# A nanobody on an HTH hxlR-type domain: side chains at the interface

The target is an HTH hxlR-type domain-containing protein from Lactobacillaceae.

Target sequence: MVMRDLNMGTKAGLAVISDKWSALILLNLTGDYQGFMTLRESVRGIGTFKLLIKLATLTRLGLVADTSDYQYKLTLDGQYFQQVLLNLDGWGDRQLRQTTRLSLTNH

Starting nanobody, the first template: QVQLQESGGGLVQAGGSLRLSCAASGSSFSLYIMGWYRQAPGKQRELVAVITRRNTILADSVKGRFTISRDNAKNTVYLQMDSLRPEDTAVYYCNARSLTITGEKYWGQGTQVTVSS

The two are predicted to dock like this:
Amino acid sequence: MVMRDLNMGTKAGLAVISDKWSALILLNLTGDYQGFMTLRESVRGIGTFKLLIKLATLTRLGLVADTSDYQYKLTLDGQYFQQVLLNLDGWGDRQLRQTTRLSLTNH
Amino acid sequence: QVQLQESGGGLVQAGGSLRLSCAASGSSFSLYIMGWYRQAPGKQRELVAVITRRNTILADSVKGRFTISRDNAKNTVYLQMDSLRPEDTAVYYCNARSLTITGEKYWGQGTQVTVSS
Repeated sequence: MVMRDLNMGTKAGLAVISDKWSALILLNLTGDYQGFMTLRESVRGIGTFKLLIKLATLTRLGLVADTSDYQYKLTLDGQYFQQVLLNLDGWGDRQLRQTTRLSLTNH
Repeated sequence: QVQLQESGGGLVQAGGSLRLSCAASGSSFSLYIMGWYRQAPGKQRELVAVITRRNTILADSVKGRFTISRDNAKNTVYLQMDSLRPEDTAVYYCNARSLTITGEKYWGQGTQVTVSS
């Protein structure tokens, strides 16, 4: 197998990860339903239109489940994707701490 | 690729009502987030209402006066506008936004709504 470009699955995942609002929404949801307004307060700076638009997109992608009374939760796929985001953050935090240590020891 | 046709605009006196329609063709609107925007002379186009499969949001300036709805069988979205005010005067545009991360937008030609005092 010769890889000349990213696989379509990798491209789709990176598209979700690189969208700040989608990533923040996924990080602020759980496997239990929560209300639209509670979520909006948790995702600082998002407007109501953008939140509804992003939730509809994440629902279409199978990461979020919605109801007709403005309740939202992570699906099983959404929980796996959230863990991907958390693992990315964990790796990044370790790199930043390691870089700070190396910078202090090189003086 | 979706195509959008608005209708129902016109001239109405303040306090009156209009119902705008947006017929979608070339694709099912279930693949899109549907909405209405408006643009008054000299102003930027602003979002008025959005409808998804399950939920709607309206701009604060029109809450309680406007209602967005859809007819899935006719592939058509409606904007019911009641208690109209002169400041609602604008060209109203139907919009379809792809249910993708990039959210590509498609527009109708617009329909003029004029509210006289």

All structures and binding effects described here are computed from models, and none has been tested by experiment. Residues are numbered sequentially along each chain, not by an antibody scheme.

## CDR2 over the Phe49 patch

The first mutant carries two replacements in CDR2, I57G and A59S. It ranks level with the template, which therefore stays in place. The binder's Ile57 lies against Phe36, Phe49 and Leu52 of the target; Gly57 keeps only light contact with Phe49 and Leu52. Ser59 still rests on Phe49, as Ala59 does, and the binder's Asn55 gains a contact with Ser68. The loss at position 57 may be offset by the other changes, but the pair cannot be separated.

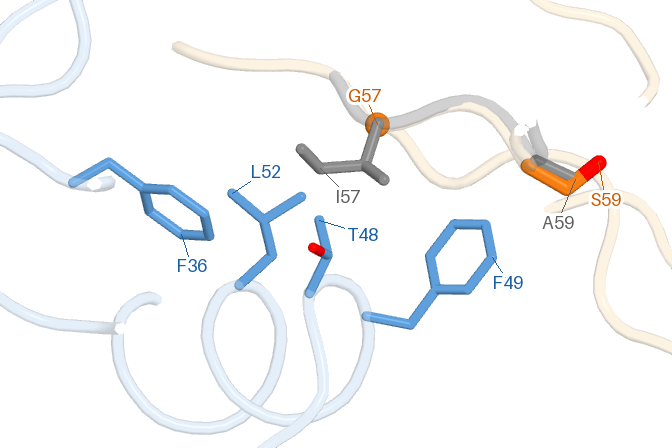
Close-up of I57G and A59S near target residues Phe36, Thr48, Phe49 and Leu52, with old side chains in gray, new ones in orange and the target in blue. Throughout, dashed lines are the polar contacts of just the one model drawn; some don't hold up in repeat predictions, and the text doesn't count them.

## CDR3 beside Ile53

R97L and T100Y, both in CDR3, come next. Together they are predicted to be very harmful, and the template is kept. In the template, Arg97 lies against the target's Ile53 and Thr100 makes only slight contact with Thr57. With both replacements, the model no longer places the nanobody reliably on the target, so there are no new contacts to compare. Tyrosine is much bulkier than threonine and leucine lacks arginine's charge; either change could contribute.

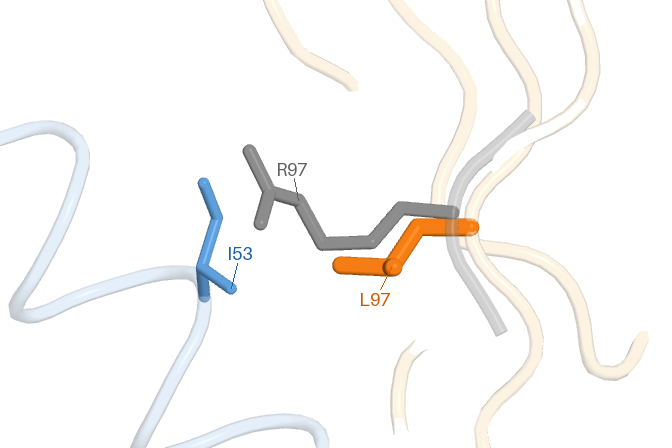
Close-up of R97L, with the mutant laid onto the earlier design's pose, beside target residue Ile53.

## The polar edge of CDR2

T56S trims a single methyl group from CDR2. This mutant ranks higher than the template and replaces it. The residue's backbone hydrogen bond to the target's Tyr70 is present before and after, while the neighboring Asn55 gains a contact with Ser68. Serine's smaller size may let the loop settle a little better. The Asn55 contact alone is a weak explanation, since it also appears in the I57G and A59S mutant, which brings no gain.

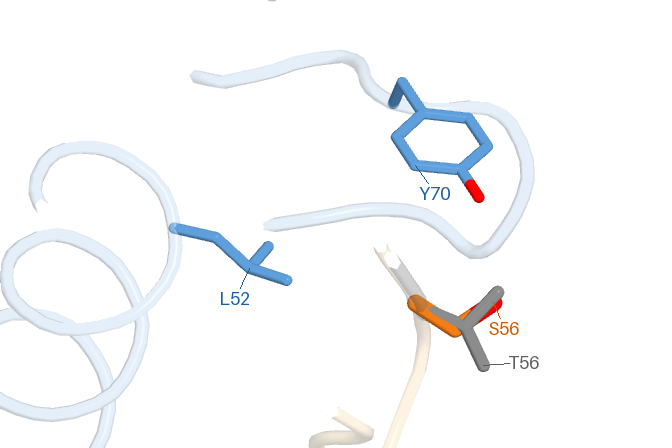
Close-up of T56S near target residues Leu52 and Tyr70.

On this new template, R54H changes a charged CDR2 residue. Predicted affinity stays about the same, and the template is unchanged. Arg54 forms a salt bridge with the target's Asp66 and also touches Thr67 and Ser68. His54 keeps all three neighbors and makes a hydrogen bond to Asp66. A polar side chain that still bonds to the acid is probably enough to hold the score level.

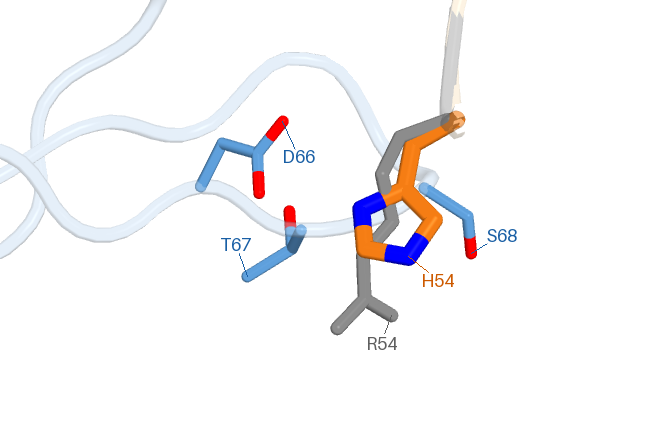
Close-up of R54H near target residues Asp66, Thr67 and Ser68.

## The apolar tip of CDR3

L99G and I101R alter two CDR3 residues at once. The modelled interaction gets far weaker, so the template remains. Leu99 sits against Ala56 and Arg60 of the target, and Ile101 against Ala15, Val16 and Leu61. In the mutant, the nanobody has no dependable position on the target. Glycine removes an apolar side chain, and arginine brings a charge to a largely apolar pocket; both are plausible causes, and the pair leaves their shares unknown.

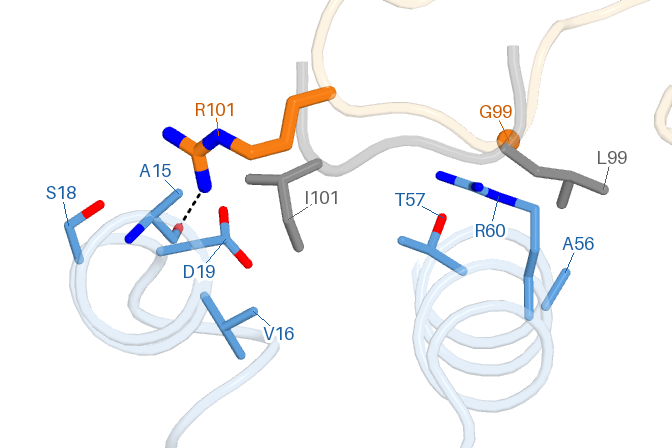
Close-up of L99G and I101R, with target residues including Ala15, Val16, Ala56 and Arg60.

L99F tests an aromatic ring at the first of these positions. It is predicted to bind more weakly, and the template stands. Phe99 touches the same two target residues as Leu99, Ala56 and Arg60, so the listed contacts do not explain the drop. The larger, flat ring may simply fit less well than leucine.

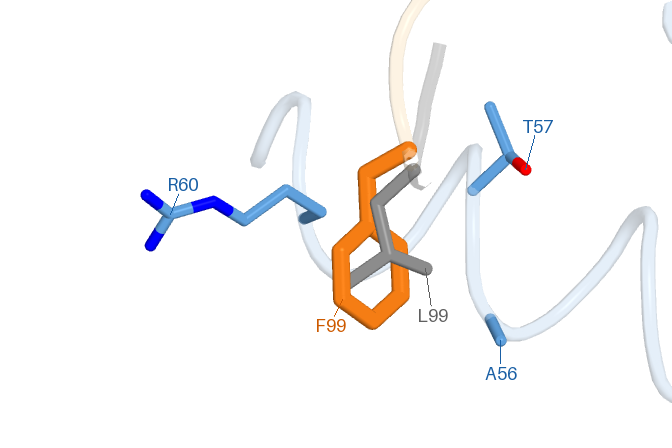
Close-up of L99F near target residues Ala56, Thr57 and Arg60.

## Positions 57 and 101 together

I57F in CDR2 is paired with I101V in CDR3. This mutant ranks far lower, and the template is retained. Phe57 still reaches Phe36 and Leu52 and adds Thr48 and Tyr70, but it loses Phe49. Val101 keeps Ala15 and Val16 but no longer reaches Leu61. Elsewhere, Asn55 loses Ser68 and Ala59 loses Phe49. One side chain may be too large and the other too short, though the pair does not show which matters more.

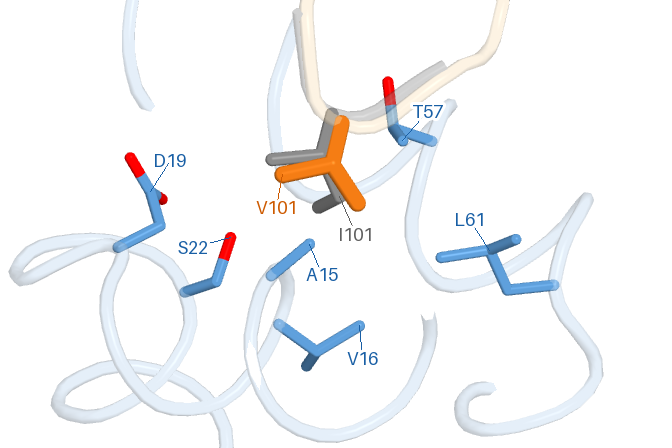
Close-up of I101V near target residues Ala15, Val16, Asp19 and Leu61.

I57A and I101M change the same two positions, now with a smaller residue in CDR2 and a longer one in CDR3. The pair is predicted to bind more tightly, and it becomes the new template. Ala57 retains only Phe49 of the three target residues that Ile57 touches. Met101 keeps Ala15, Val16 and Leu61 and adds Asp19. The long, apolar methionine may repay what is given up at position 57, but neither replacement is tested alone.

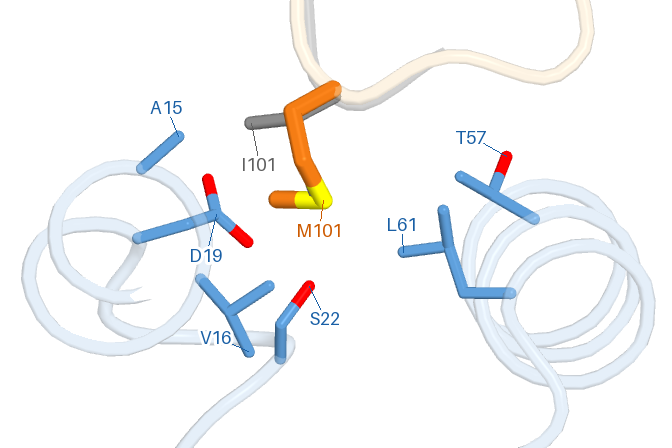
Close-up of I101M near target residues Ala15, Val16, Asp19 and Leu61.

## CDR1 and its neighbors

F29I and S30T sit in CDR1. The mutant scores on a par with the template, which is left as it is. Neither residue has a lasting contact with the target before or after the change. That fits the flat result: side chains away from the interface have little direct say in binding.

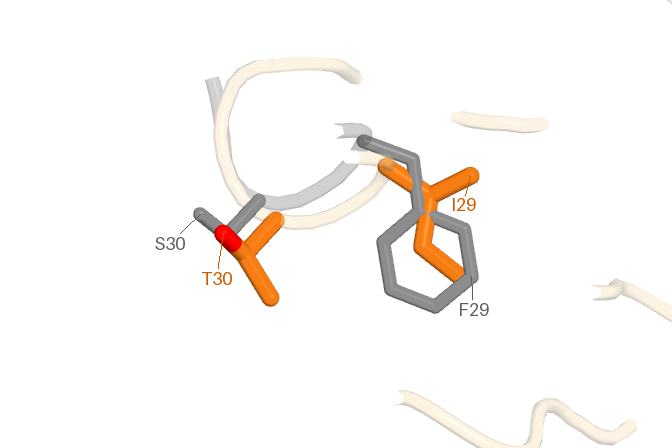
Close-up of F29I and S30T, with no target residue near enough to be drawn.

I33T, also in CDR1, is combined with R54H in CDR2. Predicted affinity hardly moves, and the template holds. Ile33 rests on the target's Ile53 and Ala56, whereas Thr33 only grazes them; meanwhile the binder's Val50 gains a contact with Ile53. His54 again has a hydrogen bond to Asp66 in place of the salt bridge, and keeps Thr67 and Ser68. Val50 may make up for some of the apolar contact lost at position 33.

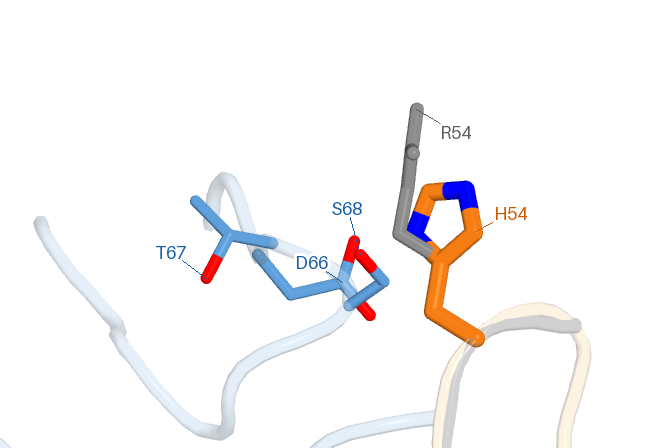
Close-up of R54H, from the mutant that also carries I33T, near target residues Asp66, Thr67 and Ser68.

R54H is then made alone on the current template. It is predicted to be harmless, neither helping nor hurting, and is not carried forward. The exchange is the familiar one: a salt bridge to Asp66 gives way to a hydrogen bond, with Thr67 and Ser68 still in contact. Histidine appears to be an adequate polar substitute here.

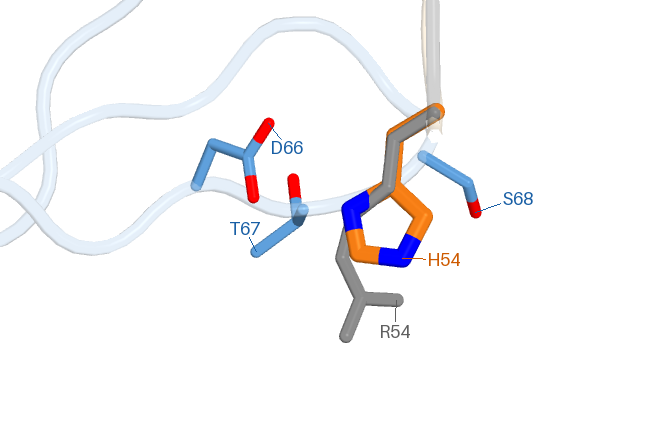
Close-up of R54H alone on the current template, near target residues Asp66, Thr67 and Ser68.

## Leu99 and Ile33, one at a time

L99I swaps one apolar CDR3 side chain for another of the same size. It nonetheless ranks lower, and the template persists. Leu99 touches the target's Ala56 and Arg60; Ile99 keeps Arg60 but trades Ala56 for Thr57. The different branching probably points the side chain away from its apolar neighbor.

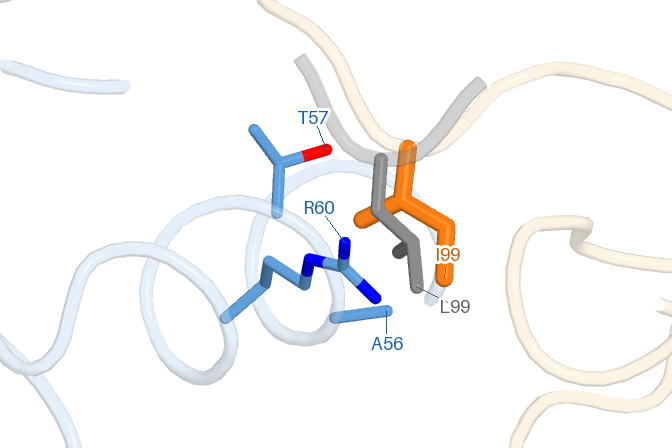
Close-up of L99I near target residues Ala56, Thr57 and Arg60.

I33T is now made alone. The modelled interaction is essentially unchanged, and so is the template. Thr33 again has only faint contact with Ile53 and Ala56, and Val50 again picks up Ile53. The smaller, more polar threonine seems tolerable, perhaps because Val50 compensates.

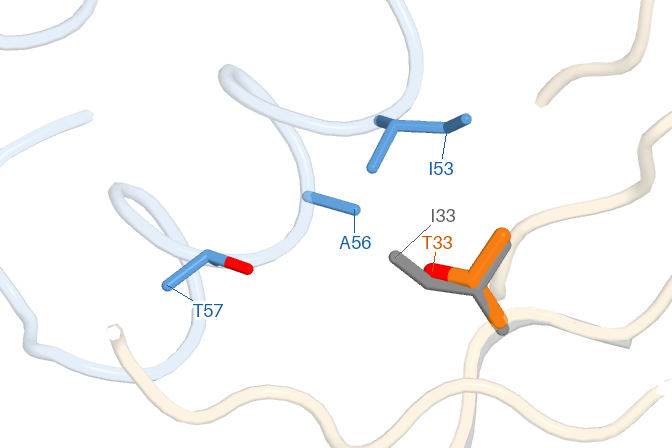
Close-up of I33T near target residues Ile53, Ala56 and Thr57.

## The center of CDR2

A57S and L58N make two adjacent CDR2 residues more polar. Predicted affinity decreases sharply, and the template stays. Ala57 touches the target's Phe49, and Leu58 meets it only lightly; Ser57 and Asn58 have no steady contact with the target. Val50 also loses Leu52. Polar groups probably suit this apolar patch poorly, but the pair does not reveal which one does the damage.

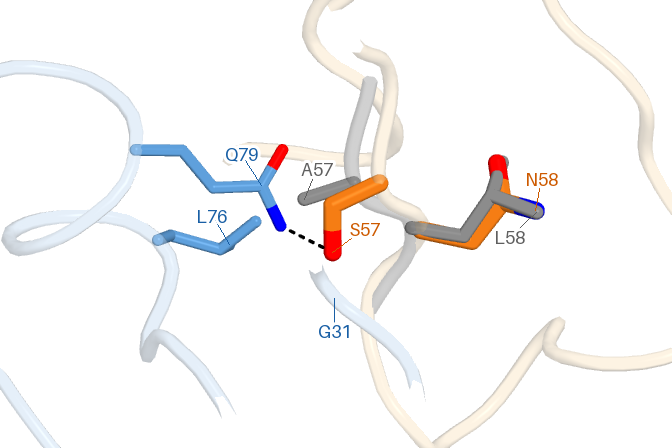
Close-up of A57S and L58N, with the old binder laid onto the new pose, near target residues Gly31, Leu76 and Gln79.

N55M replaces a polar CDR2 side chain with a long apolar one. The mutant is predicted to bind far more weakly, and the template is kept. Asn55 hydrogen-bonds to the backbone of Thr67 and to Tyr72, and touches Ser68 and Tyr70. Met55 instead contacts Phe36, Leu52 and Tyr70. Ser56 also loses its backbone hydrogen bond to Tyr70. Methionine cannot replace asparagine's side-chain hydrogen bonds, and the added apolar contacts do not appear to compensate.

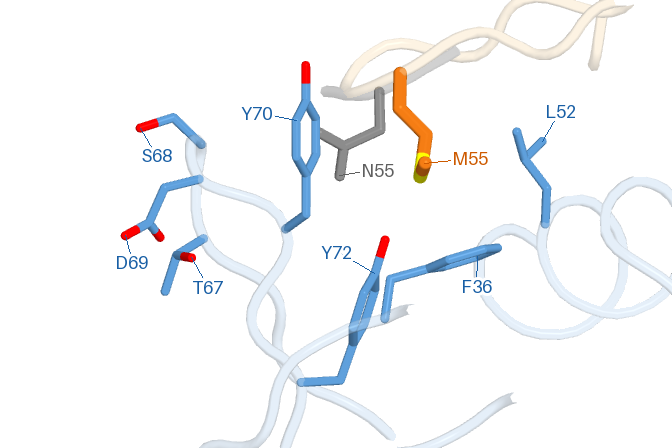
Close-up of N55M, with target residues including Leu52, Thr67, Tyr70 and Tyr72.

R54G and S56N flank that asparagine. Together they are predicted to be severely harmful, so the template does not change. Gly54 loses the salt bridge to Asp66 and only brushes Thr67, Ser68 and Tyr70. Asn56 loses the backbone hydrogen bond to Tyr70, keeping slight contact with Tyr70 and Leu52, and Asn55 no longer reaches Ser68. Glycine has no side chain with which to answer Asp66's charge, a likely part of the loss, though the effect of S56N is not isolated.

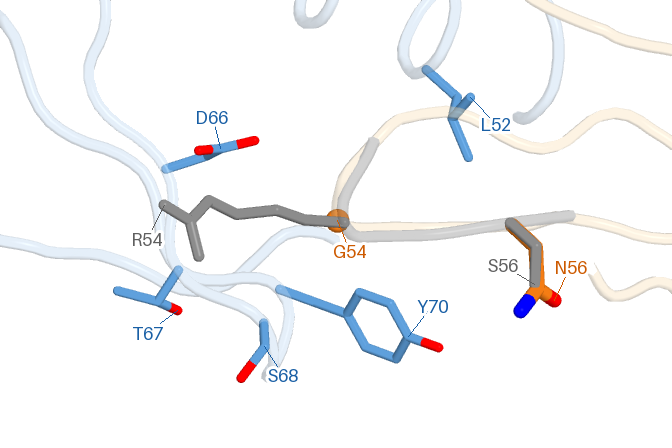
Close-up of R54G and S56N near target residues Leu52, Asp66, Thr67, Ser68 and Tyr70.

A59Y puts a large aromatic residue at the edge of CDR2. It ranks far below the template, which remains the best design. Ala59 rests on the target's Phe49; with Tyr59, the modelled nanobody has no settled place on the target. The likeliest reason is size, as tyrosine is far bulkier than alanine.

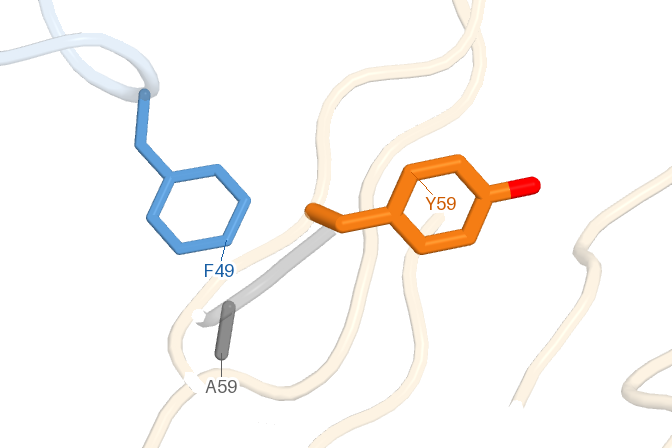
Close-up of A59Y, with the mutant laid onto the earlier design's pose, beside target residue Phe49.

## The best design

The best design carries T56S, I57A and I101M, and ranks far above the starting nanobody in the predictions.

Best design: QVQLQESGGGLVQAGGSLRLSCAASGSSFSLYIMGWYRQAPGKQRELVAVITRRNSALADSVKGRFTISRDNAKNTVYLQMDSLRPEDTAVYYCNARSLTMTGEKYWGQGTQVTVSS

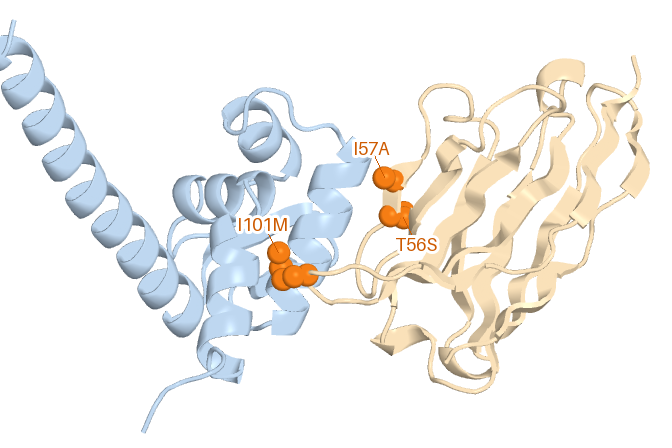
The whole complex of the best design, with the target in pale blue, the binder in pale orange and the side chains that differ from the start as orange spheres.

## What this target wants from a binder

The predictions favor a polar edge and an apolar center. At the edge, position 55 needs asparagine's hydrogen bonds to Thr67 and Tyr72; methionine fails there on its own. Position 54 wants a side chain that can bond to Asp66: arginine and histidine score alike, while glycine appears only in a failing pair. Position 56 favors serine over threonine.

Against Phe49, small residues look safest. Alanine is in the best design at 57, and phenylalanine and serine there occur only in pairs that fail. At 59, alanine works, serine is tolerated alongside I57G, and tyrosine is to be avoided.

In CDR3, position 99 wants leucine specifically, since both isoleucine and phenylalanine lower the ranking. Position 101 seems to suit a long apolar side chain such as methionine; valine and arginine fare badly there, but always with a second replacement. Arg97 is best left alone, as its only test is also part of a pair. Position 33 is more forgiving and accepts threonine.